# Reshaping a nanobody against a bacterial DUF3037 protein

Our target is a bacterial protein containing a DUF3037 domain. The site we are looking at spans several helices and their neighbouring loops, with nonpolar and aromatic side chains lying among charged ones.

Target sequence: MTQRAAASRSISYDFAVLRIVPHVYVGAFVPVGVIVHARTEEFIAMRAVEDAAALRERVSGIDHELLGRYLRACRAVAEGEPSAGPVALAPPSERFHWLTAPRSDVIQSSPIHAGLCDDPRKALDELYDRFVAIG

Starting nanobody, with both chains numbered sequentially rather than by an antibody scheme: QVQLVESGGGLVQPGGSLRLSCAASGFTLSIYHMYWVRQAPGKGPEWLSHMDPRTGETKYTDSVKGRFTISRDNAKNTLYLQMNSLKPDDTAVYYCVAGKPPEPDLFYWGQGTQVTVSS

The two are predicted to dock like this:
Amino acid sequence: MTQRAAASRSISYDFAVLRIVPHVYVGAFVPVGVIVHARTEEFIAMRAVEDAAALRERVSGIDHELLGRYLRACRAVAEGEPSAGPVALAPPSERFHWLTAPRSDVIQSSPIHAGLCDDPRKALDELYDRFVAIG
Amino acid sequence: QVQLVESGGGLVQPGGSLRLSCAASGFTLSIYHMYWVRQAPGKGPEWLSHMDPRTGETKYTDSVKGRFTISRDNAKNTLYLQMNSLKPDDTAVYYCVAGKPPEPDLFYWGQGTQVTVSS
């Protein structure tokens, strides 16, 4: 009757890549962050290039200090910091929905993608390395 | 110049109902994400409900789902929270909040309205 809970090796997660779109008709995206949400784990986390100097190396013609502040504010929402506003107080699924909502400004979210992992924090780091980190 | 003003709070017995209003001025309510948040005495703020301005989709925290309904009247530039089957645990100051993604650090808050549920 009683079953030992197996260590989860197969946690379903969703992710999106945050992108800078400097010019709408150029078609180029500059990835700057990743958000991961694992509903069953009540997990959400974000990593992003938040330093203005690092952002300057990736994209020109934009206010890098403002962009950095914006990305830090987004991460504060993702992490549920109470001072980051009402969305930060909401459950992880609502925070993910808000952060990945379609928008038409300079910073946009990719489509939402799904994956399987044994650790959503580790999945976040692997996705960041793949889509964002300078190699 | 941007202002949110809540009203409709008061004293109500358990099982009763109240409708809160949030009148917006200085901006068009229908293009903002709108939220209800409450804060009970001695506790941190609690997110209750969200209305998405583009889709009209509404969401609720579990403790109020089925009892509370968020709605808006665009002609009056006013948001509402219909609260039914009220419980003593619903006693709090209720705040209306407006936000416009992707600006997570720019939210406008009302002054709050007190709701007290007591025999």

All the complexes here are models, and every binding outcome is a prediction drawn from them, not a measurement.

At the outset, the binder's framework residues Pro45 and Trp47 rest against target Leu89, while its Tyr35, Val97 and Phe107 gather around target Pro86. In CDR2, His50 and Lys59 engage target Glu94, and the prolines of CDR3 reach target Tyr70 and Trp98. Each round alters the best design so far, which we call the template.

## Round 1: His33→Trp and Gly99→Gln

We begin with His33→Trp in CDR1 and Gly99→Gln in CDR3, and predicted binding is improved. His33 only grazes target Trp98, whereas the broader tryptophan lies against both Trp98 and Ala101. Gln99 adds a light touch on Trp98, where glycine has no lasting contact. The added burial plausibly outweighs the losses, which include the salt bridge from binder Lys59 to target Glu94. Both substitutions enter the template.

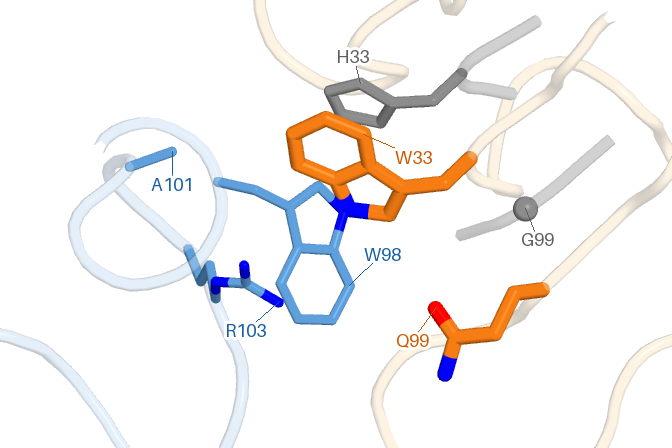
His33→Trp and Gly99→Gln beside target Trp98, Ala101 and Arg103, with old side chains gray, new ones orange and target residues blue. Each close-up shows one of several predicted models, with close polar atoms joined by dashes; the text follows the consensus of the predictions, so the two can differ.

## Round 2: Arg54→Glu and Val97→Tyr

With Arg54→Glu in CDR2 and Val97→Tyr in CDR3, predicted binding is unchanged. Glutamate gives up the arginine's contact with target Pro102, and tyrosine sits on target Pro86 as valine does. The binder shifts, regaining its Lys59 salt bridge but losing a hydrogen bond from its Tyr35 to target Trp98. The trades seem to cancel, and the template stands.

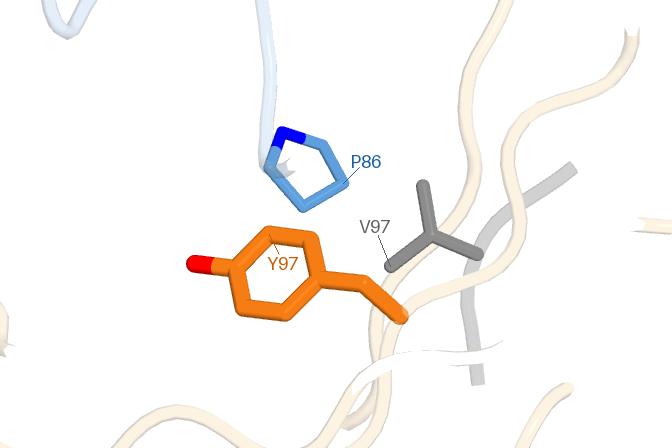
Val97→Tyr beside target Pro86.

## Round 3: Asp52→Tyr and Pro104→Lys

Asp52→Tyr in CDR2 and Pro104→Lys in CDR3 are together predicted to weaken binding severely. In the template, Asp52 brushes target Ala101, and Pro104 nestles against target Tyr70 and Ala73. The variant cannot be placed reliably. A flexible cation may suit that helix poorly, with target Arg69 nearby, but the bulky tyrosine could also be responsible. We keep neither.

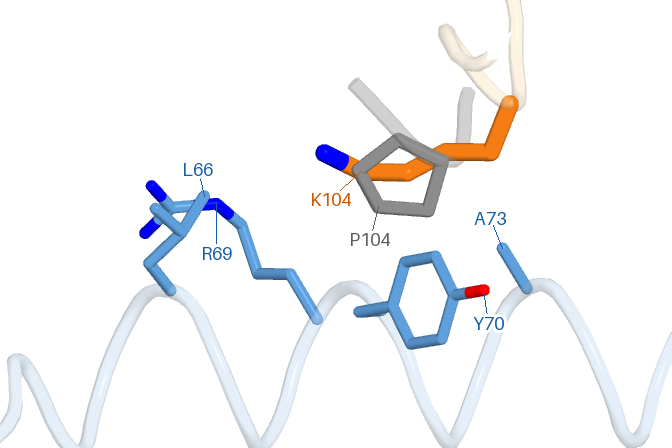
Pro104→Lys with target Leu66, Arg69, Tyr70 and Ala73.

## Round 4: Glu57→Met and Asp105→Gln

Next come Glu57→Met in CDR2 and Asp105→Gln in CDR3, and computed binding stays about level. Methionine loses a faint contact with target His97. Glutamine exchanges a salt bridge to target Arg69 for packing against Ala73, and in the shifted complex binder His50 gains a hydrogen bond to target Glu94. The salt bridge looks replaceable, but the template stays as it is.

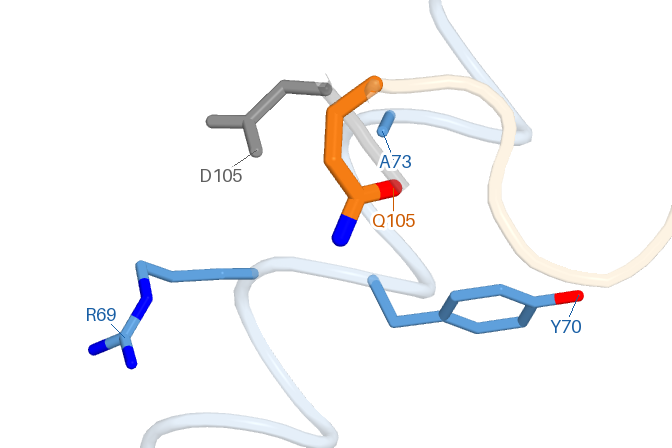
Asp105→Gln with target Arg69, Tyr70 and Ala73.

## Round 5: Asp105→Tyr and Phe107→Tyr

When CDR3 takes Asp105→Tyr and Phe107→Tyr, the modelled interface deteriorates sharply. The template's Asp105 pairs with target Arg69, and its Phe107 lies along target Ala84, Gly85 and Pro86. Either larger side chain might crowd its surroundings, but without a trustworthy model of the variant we cannot say which. Both are dropped.

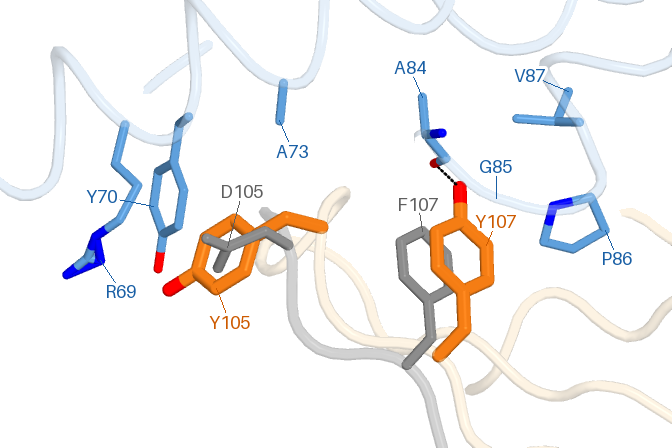
Asp105→Tyr and Phe107→Tyr with target residues including Arg69, Ala84, Gly85 and Pro86.

## Round 6: Asp105→Gly

Asp105→Gly alone leaves predicted binding essentially unchanged. The salt bridge to target Arg69 disappears, and glycine just skims target Ala73. This suggests that losing the charge pair does not by itself explain round 5. The template retains aspartate.

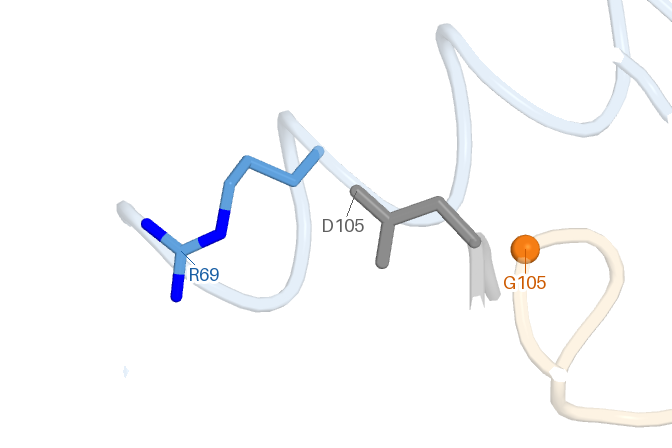
Asp105→Gly beside target Arg69.

## Round 7: Glu103→Ile and Phe107→His

Still in CDR3, we try Glu103→Ile with Phe107→His, and computed binding goes up. Glutamate hardly reaches target Leu66 and Arg69, while isoleucine settles against target Tyr70, a natural partner for a nonpolar side chain. Histidine preserves the ring packing on target Gly85 and Pro86. The binder also moves, bringing its Val37 onto target Leu89 and restoring its Lys59 salt bridge, though its Pro104 leaves Tyr70. We carry both forward without dividing the credit.

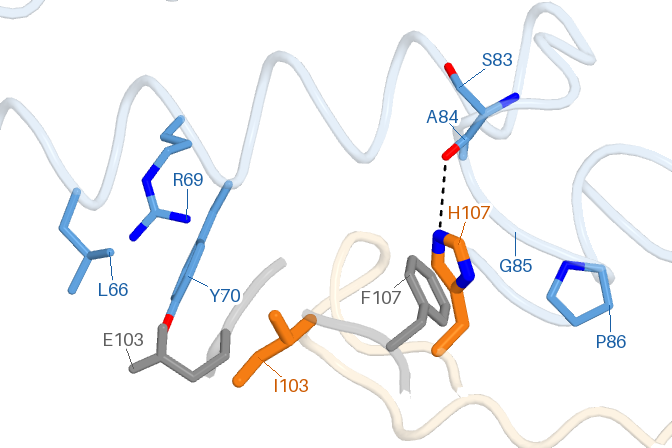
Glu103→Ile and Phe107→His with target residues including Tyr70, Gly85 and Pro86.

## Round 8: Pro102→Leu

The CDR3 substitution Pro102→Leu is predicted to impair binding. Proline contacts target Arg103 and Asp105, and leucine holds only Arg103. Binder Gln99 also loses its packing on target Pro86 and its hydrogen bonds to the backbone of target Ala84 and Val87. Perhaps leucine disturbs the loop and offers nothing in return. It is set aside.

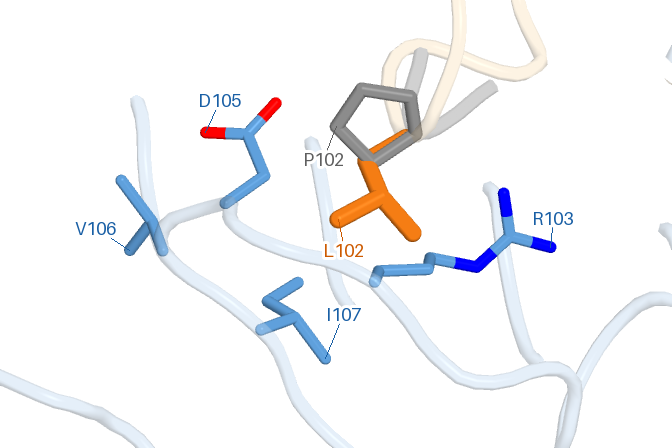
Pro102→Leu with target Arg103, Asp105, Val106 and Ile107.

## Round 9: Ile103→Glu and His107→Ser

After Ile103→Glu and His107→Ser, predicted binding is reduced. Glutamate only brushes target Tyr70, and the small serine scarcely reaches target Gly85 and Pro86. Packing thins at both places, so either could contribute, and the template keeps isoleucine and histidine.

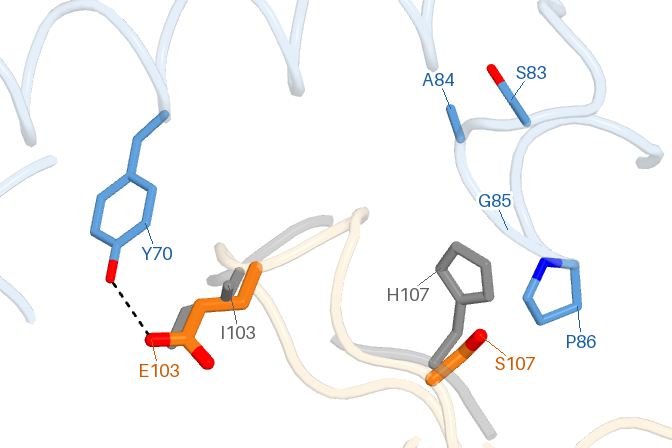
Ile103→Glu and His107→Ser with target Tyr70 and Ser83 through Pro86.

## Round 10: Asp52→Glu and Pro102→Tyr

Pairing Asp52→Glu with Pro102→Tyr is predicted to strengthen binding. One carbon longer, glutamate turns a marginal contact with target His97 into a hydrogen bond. Tyrosine lies against target Ala101 and Arg103, hydrogen bonds to the backbone of target Pro102, and uses its own backbone to bond with target Tyr70. Notice that binder Gln99 loses the same contacts as in round 8, but here the new bonds may compensate. This becomes the template.

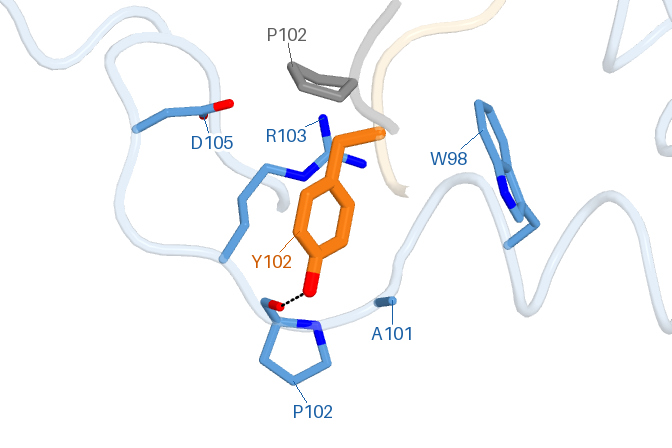
Binder Pro102→Tyr with target Trp98, Ala101, Pro102, Arg103 and Asp105.

## Round 11: Tyr102→His

Now we make Tyr102→His, and the modelled interface improves. Histidine keeps the tyrosine's contacts and adds a hydrogen bond to target Arg103. Its compact ring can donate or accept hydrogen bonds, which probably suits this polar loop. We adopt it.

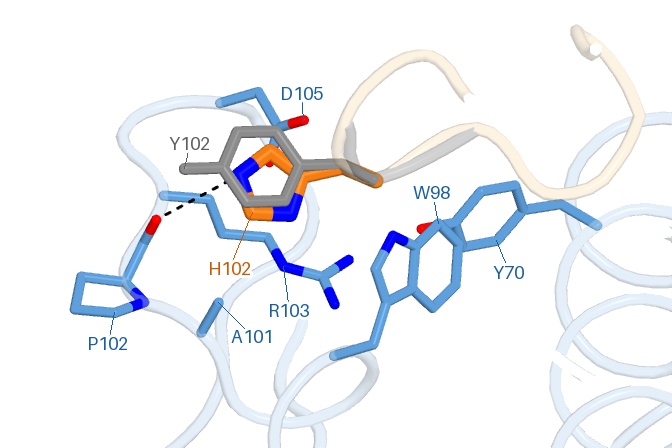
Tyr102→His with target residues including Tyr70, Ala101, Pro102 and Arg103.

## Round 12: Pro101→Ile

Next door in CDR3, Pro101→Ile sends computed binding down steeply. Both residues merely graze target Trp98, and binder Gln99 even gains packing on target Pro86, so the contacts do not explain this. Proline may be holding the loop in shape, and it stays.

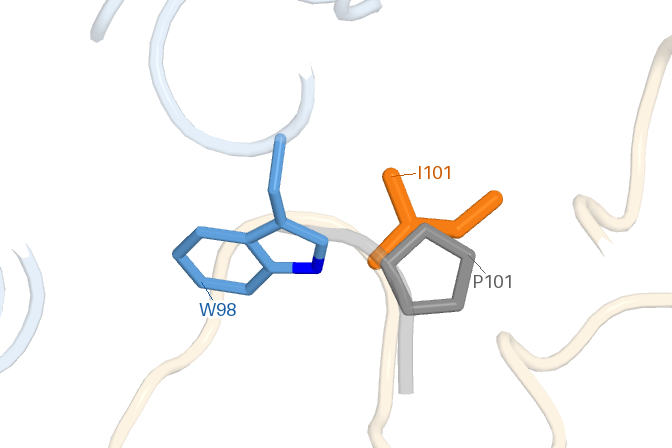
Pro101→Ile beside target Trp98.

## Round 13: His50→Glu and His102→Glu

With His50→Glu and His102→Glu, predicted binding is greatly reduced. In the template, His50 touches and hydrogen bonds to target Glu94, while His102 engages target Tyr70 and the loop around Arg103. No dependable arrangement emerges for the variant. Repulsion between binder Glu50 and target Glu94 is a reasonable guess, although losing His102 may matter too. Both histidines remain.

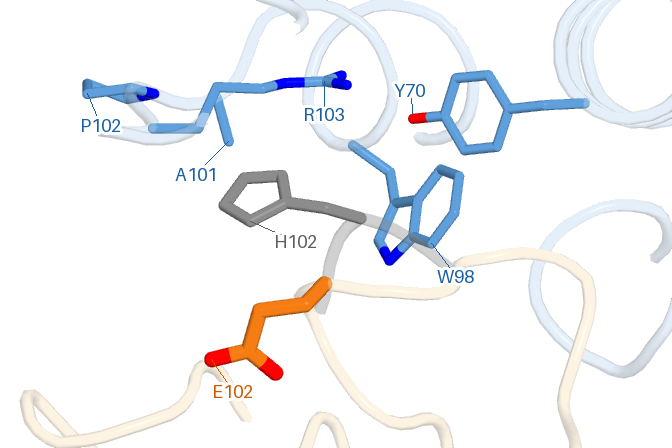
His102→Glu, with the variant laid onto the template's pose, near target Tyr70, Trp98, Ala101, Pro102 and Arg103.

## Round 14: Lys100→Ser

Lys100→Ser in CDR3 is predicted to improve binding. Neither residue does more than skim target Trp98, so look at the neighbours. Binder Gln99 gains packing on target Pro86, binder Ile103 on target Tyr70, and the backbone of binder Pro101 bonds to target Arg103. Meanwhile, His102 gives up its packing and its bond to Tyr70. The smaller residue apparently lets the loop resettle, and serine joins the template.

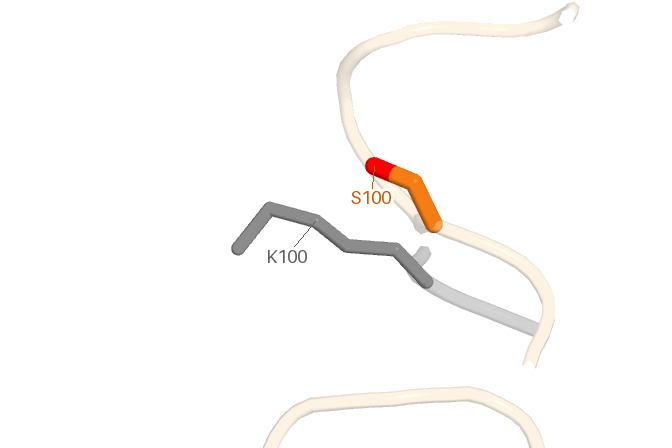
Lys100→Ser, with no target residue close enough to be drawn.

## Round 15: Trp33→Leu

Back in CDR1, Trp33→Leu is predicted to weaken binding markedly. Tryptophan spans target His97, Trp98 and Ala101, whereas leucine reaches only Trp98. Binder Glu52 loses its hydrogen bond to His97, and binder Gln99 and Ile103 lose packing as well. Being nonpolar seems insufficient here without the ring's breadth, so tryptophan stays.

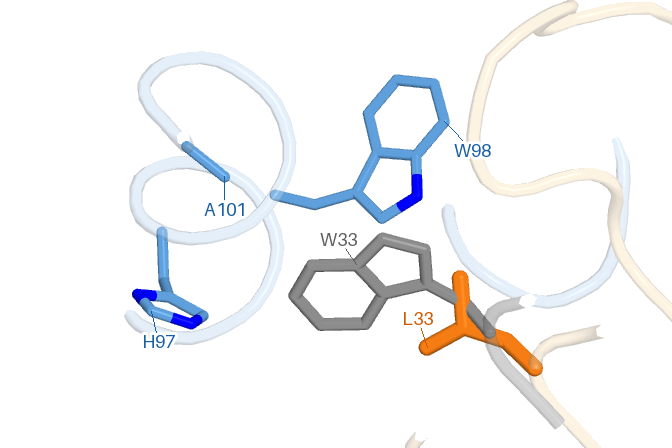
Trp33→Leu with target His97, Trp98 and Ala101.

## What this target wants

The best design is the template from round 14, with predicted binding far above the start. It carries His33→Trp, Asp52→Glu, Gly99→Gln, Lys100→Ser, Pro102→His, Glu103→Ile and Phe107→His.

Final sequence: QVQLVESGGGLVQPGGSLRLSCAASGFTLSIYWMYWVRQAPGKGPEWLSHMEPRTGETKYTDSVKGRFTISRDNAKNTLYLQMNSLKPDDTAVYYCVAQSPHIPDLHYWGQGTQVTVSS

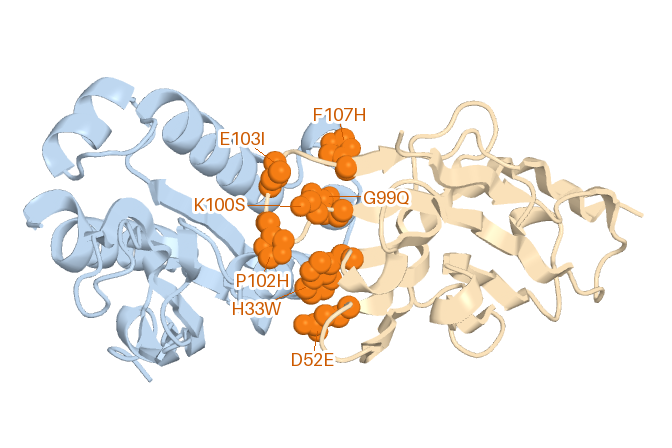
The final complex, with the target pale blue, the binder pale orange and side chains that differ from the start as orange spheres.

The predictions favor a broad aromatic at binder position 33, against target His97, Trp98 and Ala101. In CDR3 they favor a small serine at 100, proline at 101 and histidine at 102, perhaps partly for loop shape, since His102 ends without firm contacts. Paired substitutions also support glutamate at 52, glutamine at 99, a nonpolar residue at 103 against target Tyr70, and histidine at 107 over target Gly85 and Pro86.

Around these, the modelled interface rests on binder Tyr35, Val37, Pro45, Trp47 and Val97 covering the target's Pro86 to Pro91 stretch, Pro104 against the Tyr70 helix, and His50 and Lys59 meeting target Glu94. Binder position 105 tolerates glutamine or glycine.

The predictions argue against leucine at 33 or 102 and isoleucine at 101. With less certainty, because they come in pairs, they also discourage glutamates at 50 and 102, tyrosine at 52 with lysine at 104, tyrosines at 105 and 107, and glutamate at 103 with serine at 107.